Interviewer: What chemical problem does this site pose for a nanobody?

Designer: The target is a DUF211 domain-containing protein from Thermoprotei, and the site mixes valines, isoleucines and a leucine with aspartates and exposed backbone. A binder has to cover greasy surface without stranding polar groups away from water. Nothing here is measured: both the structures and the outcomes come from a model that predicts structure.

Interviewer: The target sequence is: MKVAVVRVVFDVLKPRELDSTDLARSLCELNGVSLVNIVVREVDVRTETIRLIVEGADVDIDDVLDKLDEMGCAVRSIDSVTAKRQGEQQ

The starting nanobody is: QWQLVESGGGLVQAGGSLRLSCTASGFTFRNYVMGWYRQTAGNEREWVAFIFPGGIPAYADSVKGRFTISRDNAKNTVYLQMNSLKPEDTAVYYCAAAESANWIVTGSDEIYWGQGTPVTVSS

Backbone model:
């Protein structure tokens, strides 16, 4: 396969007690992920709504979803998906 | 042994709406990422929307805000509600099933394909 997913934007509900820094570090451990950006949109008593951007050379969307579920996050939608032809010069 | 059957295509004027349906058999529908592609003459198929088993949707930028994907696991059916249709939405629309959302986005050879349902949007 010559095309890979390089960037995905998720709309996520995160538990208040889960530090965004810890979430970002955990997601960066996934194969194919090299950068994670988290923007907190809204804070409530128990949860935060975040915009989660995951980038890398070959992002596996299911791996990200599985990790988010393991950490107690709920994904509401995928707001953007970017693919790039593999082997293209960066 | 597996089968994907699309319906709901047709001719519609710009600004109109259509609802596509795809009924699946021969695999465990509720475990698959379901999606819709479209293809214009002389071009590659491009994905337009997909939906995870749990109902999380994703949309291509060109249709976001106008199209809505949904699924009914009890009926083994995925739907594409297409609103505010434009002439550039004219294409053959294909239902797709994949074990991975990445396969839908990248156009993997492992995707199960329907036979397609034509949609024509006239000005």
């Amino acid at each position: 396969m010559k095309v890979a997913v390089v960037r995905v934007v998720f709309d996520v509900l995160k538990p208040r007690e889960l530090d965004s820094t810890d979430l970002a570090r955990s997601l960066c451990e996934l194969n194919g992920v090299s950068l994670v950006n988290i923007v907190v949109r809204e804070v409530d008593v128990r949860t935060e709504t975040i915009r989660l951007i995951v980038e890398g050379a070959d992002v596996d969307i299911d791996d990200v979803l599985d990790k988010l579920d393991e950490m107690g996050c709920a994904v509401r939608s995928i707001d953007s998906v970017t693919a790039k032809r593999q082997g293209e010069q960066q | 042994q597996w089968q994907l059957v699309e319906s709901g295509g047709g001719l519609v004027q710009a600004g109109g709406s259509l609802r596509l349906s795809c009924t699946a058999s021969g695999f465990t529908f509720r475990n698959y990422v379901m999606g819709w592609y479209r293809q214009t003459a002389g071009n590659e198929r491009e994905w337009v929307a997909f939906i995870f088993p749990g109902g999380i949707p994703a949309y291509a930028d060109s249709v976001k805000g106008r199209f809505t994907i949904s699924r009914d696991n009890a009926k083994n059916t995925v739907y594409l509600q297409m609103n505010s249709l434009k002439p550039e939405d004219t294409a053959v629309y294909y239902c797709a099933a994949a074990e991975s959302a990445n396969w839908i986005v990248t156009g993997s050879d492992e995707i199960y394909w329907g036979q397609g349902t034509p949609v024509t949007v006239s000005s």

Numbering runs sequentially along each chain, with no antibody scheme. Every swap is in the binder, and each variant is compared with the current lead, initially this starting design. What does A58M do in CDR2?

Designer: The modelled interaction gets much weaker. A58 rests its methyl group against target I78, and with methionine the nanobody has no reliable placement. The longer side chain probably lacks room so close to the target strand.

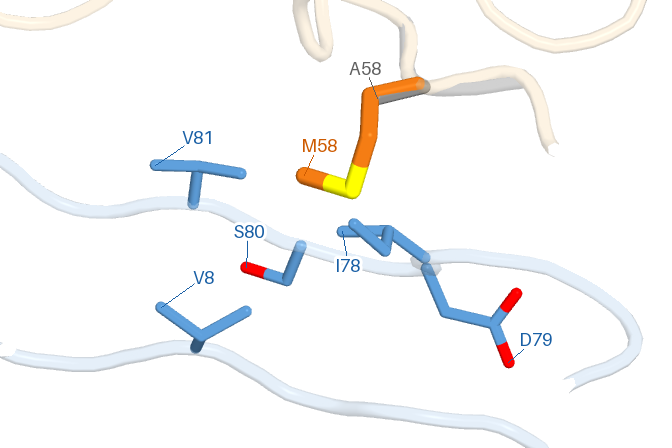
A58M is overlaid on the earlier pose, with the old side chain gray, the new one orange, and target residues including I78 and V81 blue. Each close-up shows one of several predicted models, with close polar atoms joined by dashes; the text goes by what most predictions agree on, which may be fewer bonds.

Interviewer: How about P57S in CDR2 with N102A in CDR3?

Designer: Predicted binding is sharply reduced. In the current lead, P57 touches target S77 and shares a backbone hydrogen bond with target I78, while N102 hydrogen-bonds to the target backbone at V59 and I61. The variant's position is uncertain. Alanine has no amide to make such bonds, but serine also removes proline's rigidity, so either swap could be responsible.

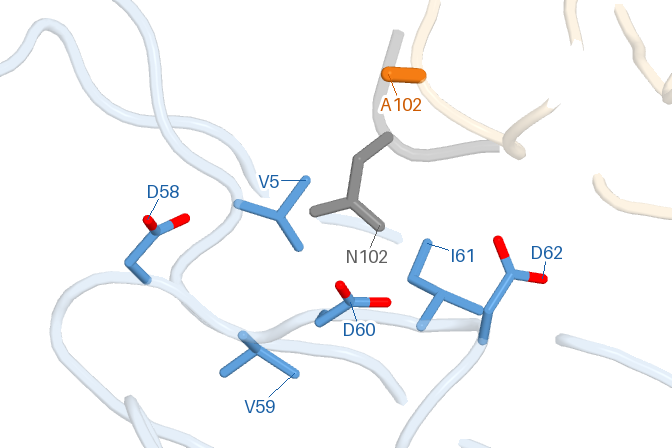
N102A is overlaid on the earlier pose near target V59, D60 and I61.

Interviewer: And S100D, in CDR3?

Designer: Predicted binding is essentially unchanged, so the starting design stays. S100 only grazes target D62. Aspartate puts a negative charge near target D60 and D62, and binder A101 loses its contact with target I61. That sounds unfavorable, but perhaps water screens the charges enough to limit the cost.

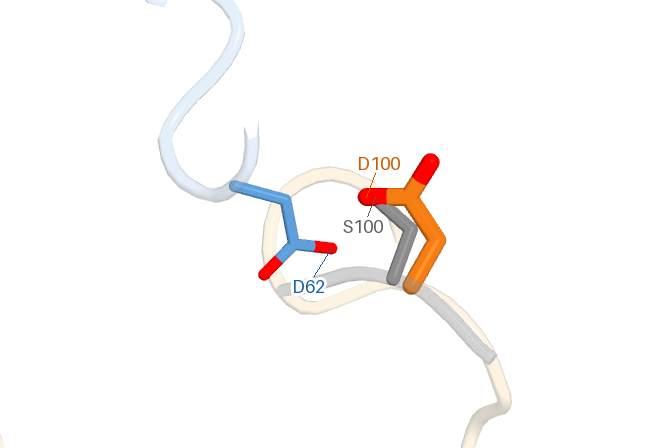
S100D is shown beside target D62.

Interviewer: What happens with S108R, further along CDR3?

Designer: The predicted effect is strongly negative. S108 has no consistent contact with the target, yet arginine leaves the complex without a dependable arrangement. The contacts don't explain this.

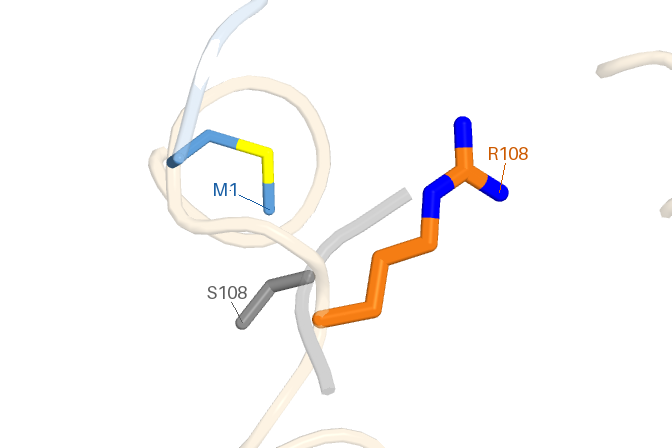
S108R is overlaid on the earlier pose near target M1.

Interviewer: Suppose CDR3 takes N102M and T106I together.

Designer: That variant is expected to be a far weaker binder. N102 bonds to the target backbone and T106 lies against target V3 and A4, while their replacements cannot be placed with confidence. Methionine cannot reproduce the amide's hydrogen bonds, and isoleucine trades a hydroxyl for extra bulk. Either might matter.

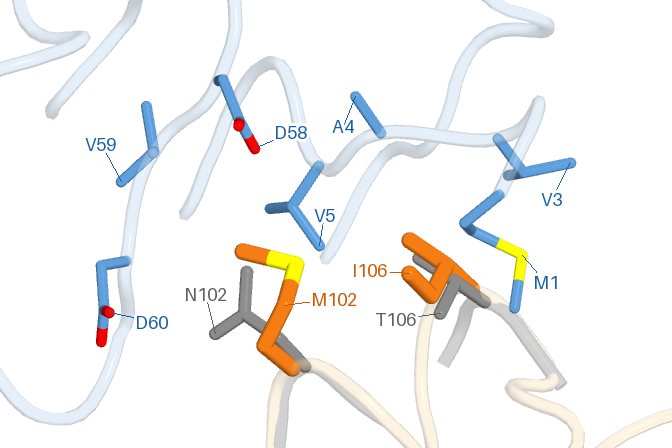
N102M and T106I are overlaid on the earlier pose near target V3, A4, V59 and D60.

Interviewer: What about F52L in CDR2?

Designer: The modelled interaction gets stronger, and this becomes the current lead. F52 sits against target I61, L65 and I78, whereas leucine just brushes L65 and I78. The gains appear elsewhere: binder F50 meets target V81, binder I56 reaches target I78, and framework E44 forms a salt bridge with target R85, although binder P57 loses its backbone hydrogen bond. I infer that removing the bulky ring lets the surrounding surfaces settle together.

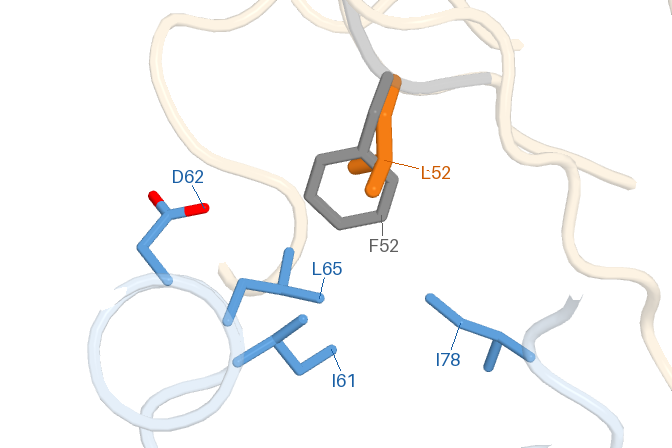
F52L is shown with target I61, D62, L65 and I78.

Interviewer: With L52 in place, how do I56W and A58L fare?

Designer: Predicted binding is greatly reduced. In CDR2, I56 lies across target V75, S77 and I78, and A58 also meets that isoleucine. Enlarging both leaves no convincing complex. Crowding is plausible and would agree with A58M, though the tryptophan's share is unknown.

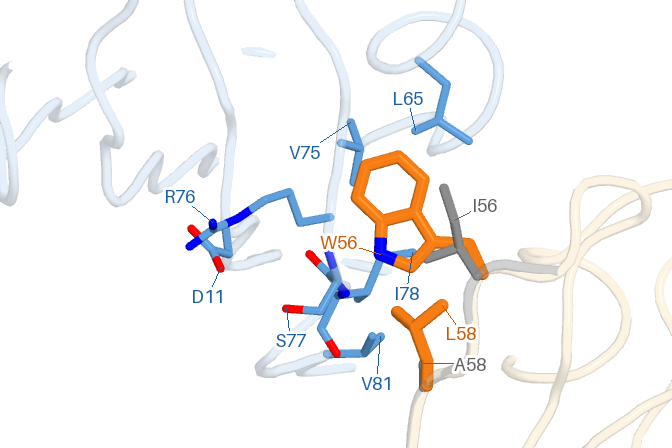
I56W and A58L are overlaid on the earlier pose near target V75, S77 and I78.

Interviewer: And E99N with S100I, in CDR3?

Designer: The modelled interaction gets far weaker. Both original residues only skim target D62, and the variant has no trustworthy placement. Such light contacts don't account for so large a loss.

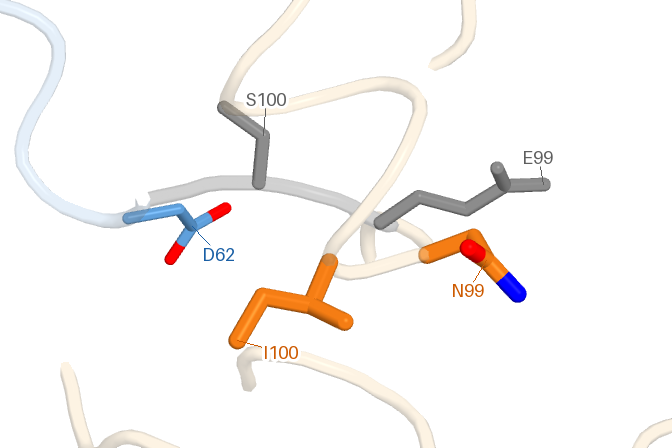
E99N and S100I are overlaid on the earlier pose near target D62.

Interviewer: What does Y32R in CDR1 do alongside T106V in CDR3?

Designer: Together they have a large negative predicted effect. Y32 makes no lasting target contact, T106 touches target V3 and A4, and the variant's contacts are unresolved. Valine is nearly threonine's shape, so the missing hydroxyl might matter, but the arginine could equally disturb the binder's own loops.

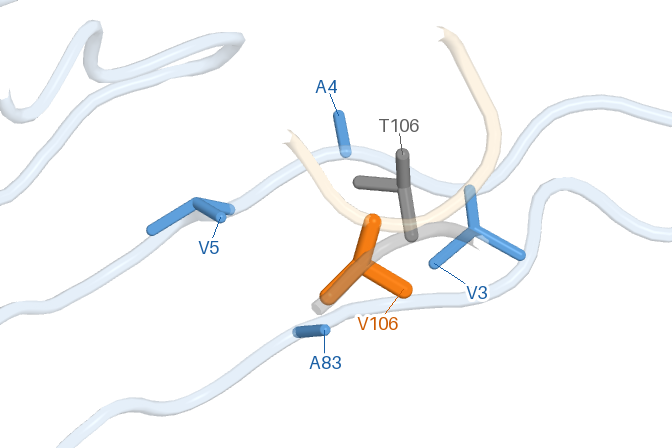
T106V is overlaid on the earlier pose near target V3, A4 and V5.

Interviewer: How about the CDR2 pair I56P and P57S?

Designer: This is expected to be a weaker binder. P56 keeps target V75 but gives up the contacts isoleucine makes with S77 and I78. Binder position 57 only grazes target I78 with either side chain. A new hydrogen bond from binder S100 to target D62 appears, but seemingly doesn't make up for the reduced coverage of the strand.

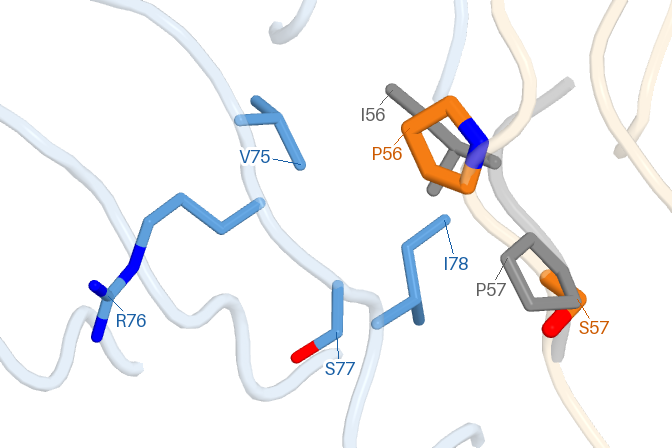
I56P and P57S are shown with target V75, R76, S77 and I78.

Interviewer: What follows from N102I with T106G?

Designer: Predicted binding is heavily reduced, with no clear docking position. Isoleucine cannot replace the hydrogen bonds from N102 to target V59 and I61, and glycine has no side chain to lay against target V3 and A4. Both losses are plausible causes, and this pair cannot separate them.

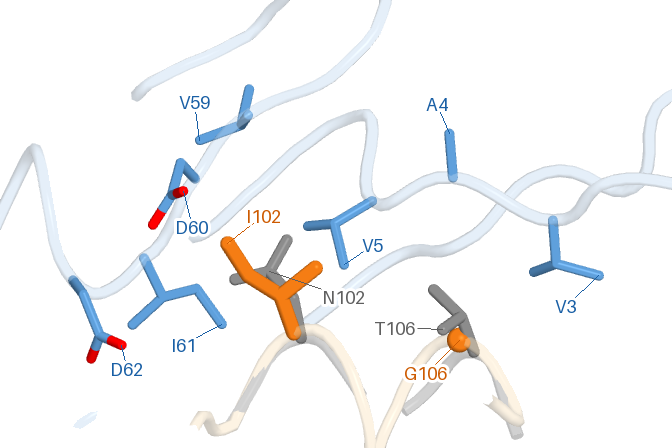
N102I and T106G are overlaid on the earlier pose near target V3, A4, V59 and I61.

Interviewer: And G54R in CDR2 with S100R in CDR3?

Designer: Predicted binding is improved, and both swaps join F52L in the current lead. Where serine hardly reaches target D62, R100 lies against it and forms salt bridges with target D60 and D63. R54 lightly touches target L65 and D69, where glycine has no steady partner. Binder L52 also settles onto target L65, and binder A101 gains a backbone hydrogen bond to target D62, while N102 loses its packing with target I61 and T106 with target A4. A long, positive side chain suits this acidic patch and is the likeliest explanation, though neither swap is isolated.

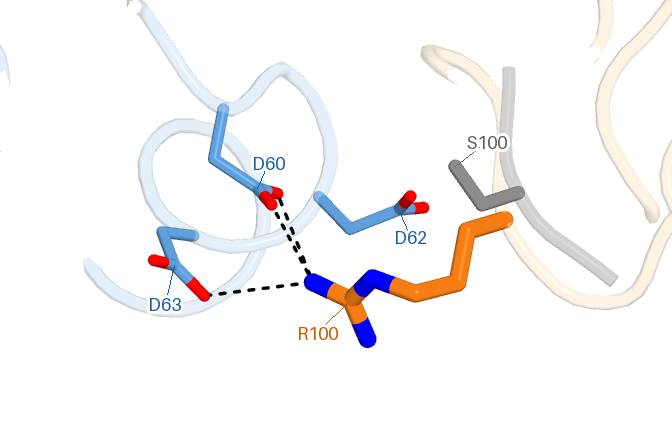
S100R is shown with target D60, D62 and D63.

Interviewer: What about R30K in CDR1 with W103D in CDR3?

Designer: The predicted effect is positive, so both are carried forward. Neither position makes steady contact with the target before or after, although binder T106 regains target A4. An indirect effect on loop shape is possible, but the contacts leave this largely unexplained.

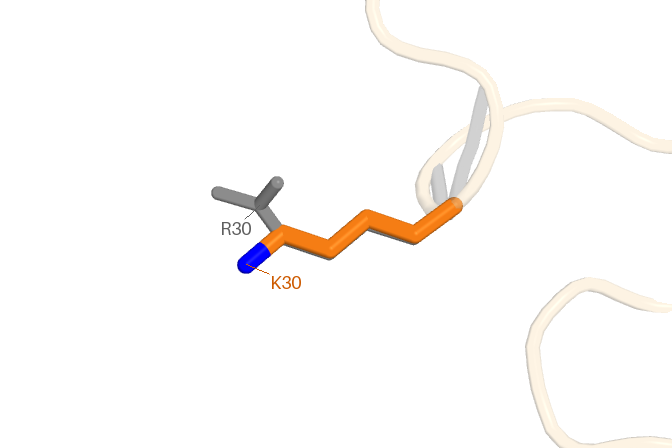
R30K is shown, with no target residue near enough to draw.

Interviewer: How does CDR2 respond to F50Y and R54L?

Designer: The modelled interaction gets much weaker. F50 sits on target I61, I78 and V81, while R54 makes only glancing contacts, and the variant cannot be positioned reliably. Tyrosine may push a hydroxyl into a greasy patch with no hydrogen-bond partner, though losing the arginine's charge could also contribute.

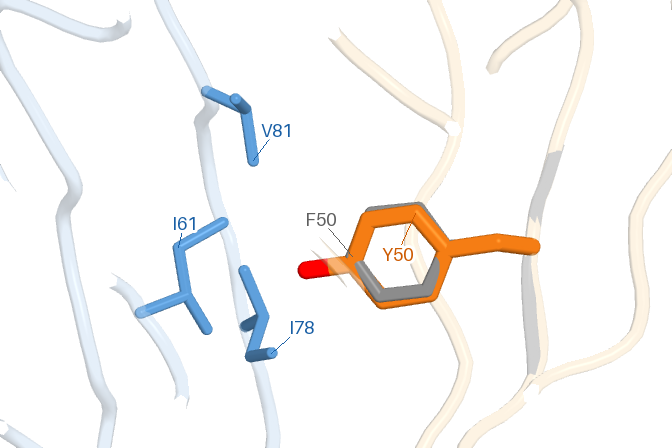
F50Y is overlaid on the earlier pose near target I61, I78 and V81.

Interviewer: And I56L in CDR2 with V105W in CDR3?

Designer: Predicted binding is reduced. L56 keeps isoleucine's partners and adds target L65 and R76, while W105 keeps target V81 and exchanges V5 for I61. Binder R54 gains a salt bridge with target D66, and N102 gains packing against target V5 and I61. However, the bridge from binder E44 to target R85 disappears, framework W47 leaves target V81, and binder F50 leaves target I78. The new contacts may come at the expense of how the whole nanobody sits.

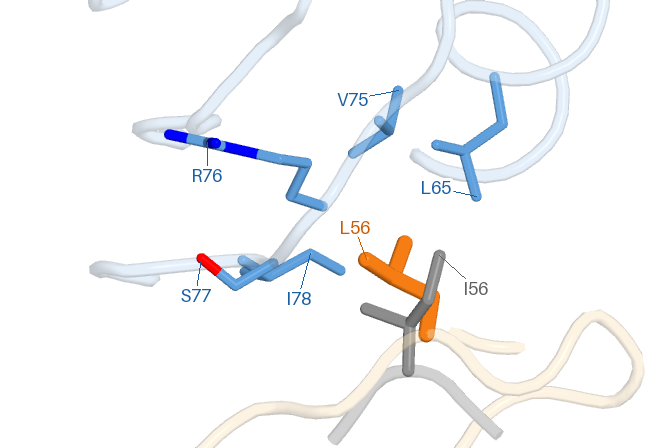
I56L is shown with target L65, V75, R76, S77 and I78.

Interviewer: What do P53S in CDR2 and I104L in CDR3 do?

Designer: The predicted effect is about neutral, and the current lead stays. Neither the old nor the new residues engage the target consistently, which may be why the swaps are tolerated.

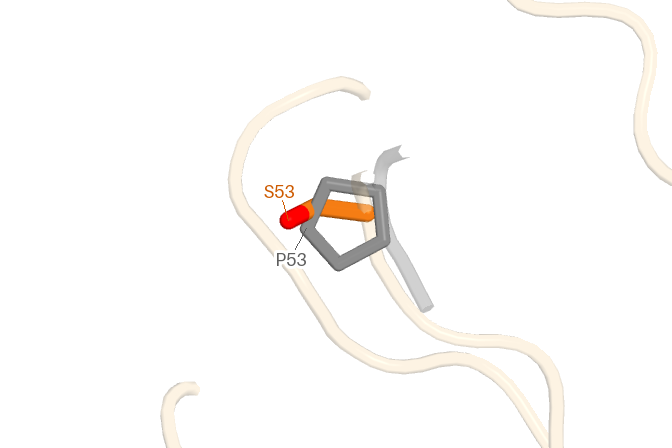
P53S is shown, with no target residue near enough to draw.

Interviewer: Which design comes out best overall?

Designer: The one carrying R30K, F52L, G54R, S100R and W103D. It is expected to be a much stronger binder than the start, and its interface is predicted with confidence.

Its sequence is: QWQLVESGGGLVQAGGSLRLSCTASGFTFKNYVMGWYRQTAGNEREWVAFILPRGIPAYADSVKGRFTISRDNAKNTVYLQMNSLKPEDTAVYYCAAAERANDIVTGSDEIYWGQGTPVTVSS

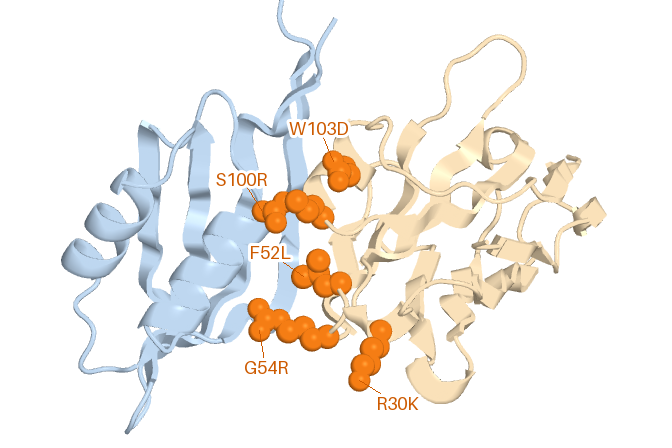
The final complex shows the target in pale blue and the binder in pale orange, with side chains that differ from the start as orange spheres.

Interviewer: So what does this target want from a binder?

Designer: The predictions favor a hydrophobic center with closely matched side chain sizes. Binder F50 covers target I61, I78 and V81, with W47 and V105 also meeting that valine. Leucine is preferred to phenylalanine at binder position 52, while I56 and the small A58 fit along the target strand around I78.

Around that center, they favor complementary polar groups: binder R100 between target D60 and D63, and binder E44 opposite target R85. The target backbone takes hydrogen bonds from binder N102 at V59 and I61 and from framework K64 at D79, while binder T106 covers target V3 and A4. N102 and T106 look worth keeping, although both are only ever replaced in paired swaps.

The predictions argue against extra bulk at binder position 58 and arginine at 108 and, more tentatively, against a hydroxyl at 50 or tryptophan at 56 or 105. They favor preserving the fit across both loops and the framework over adding contacts in one spot.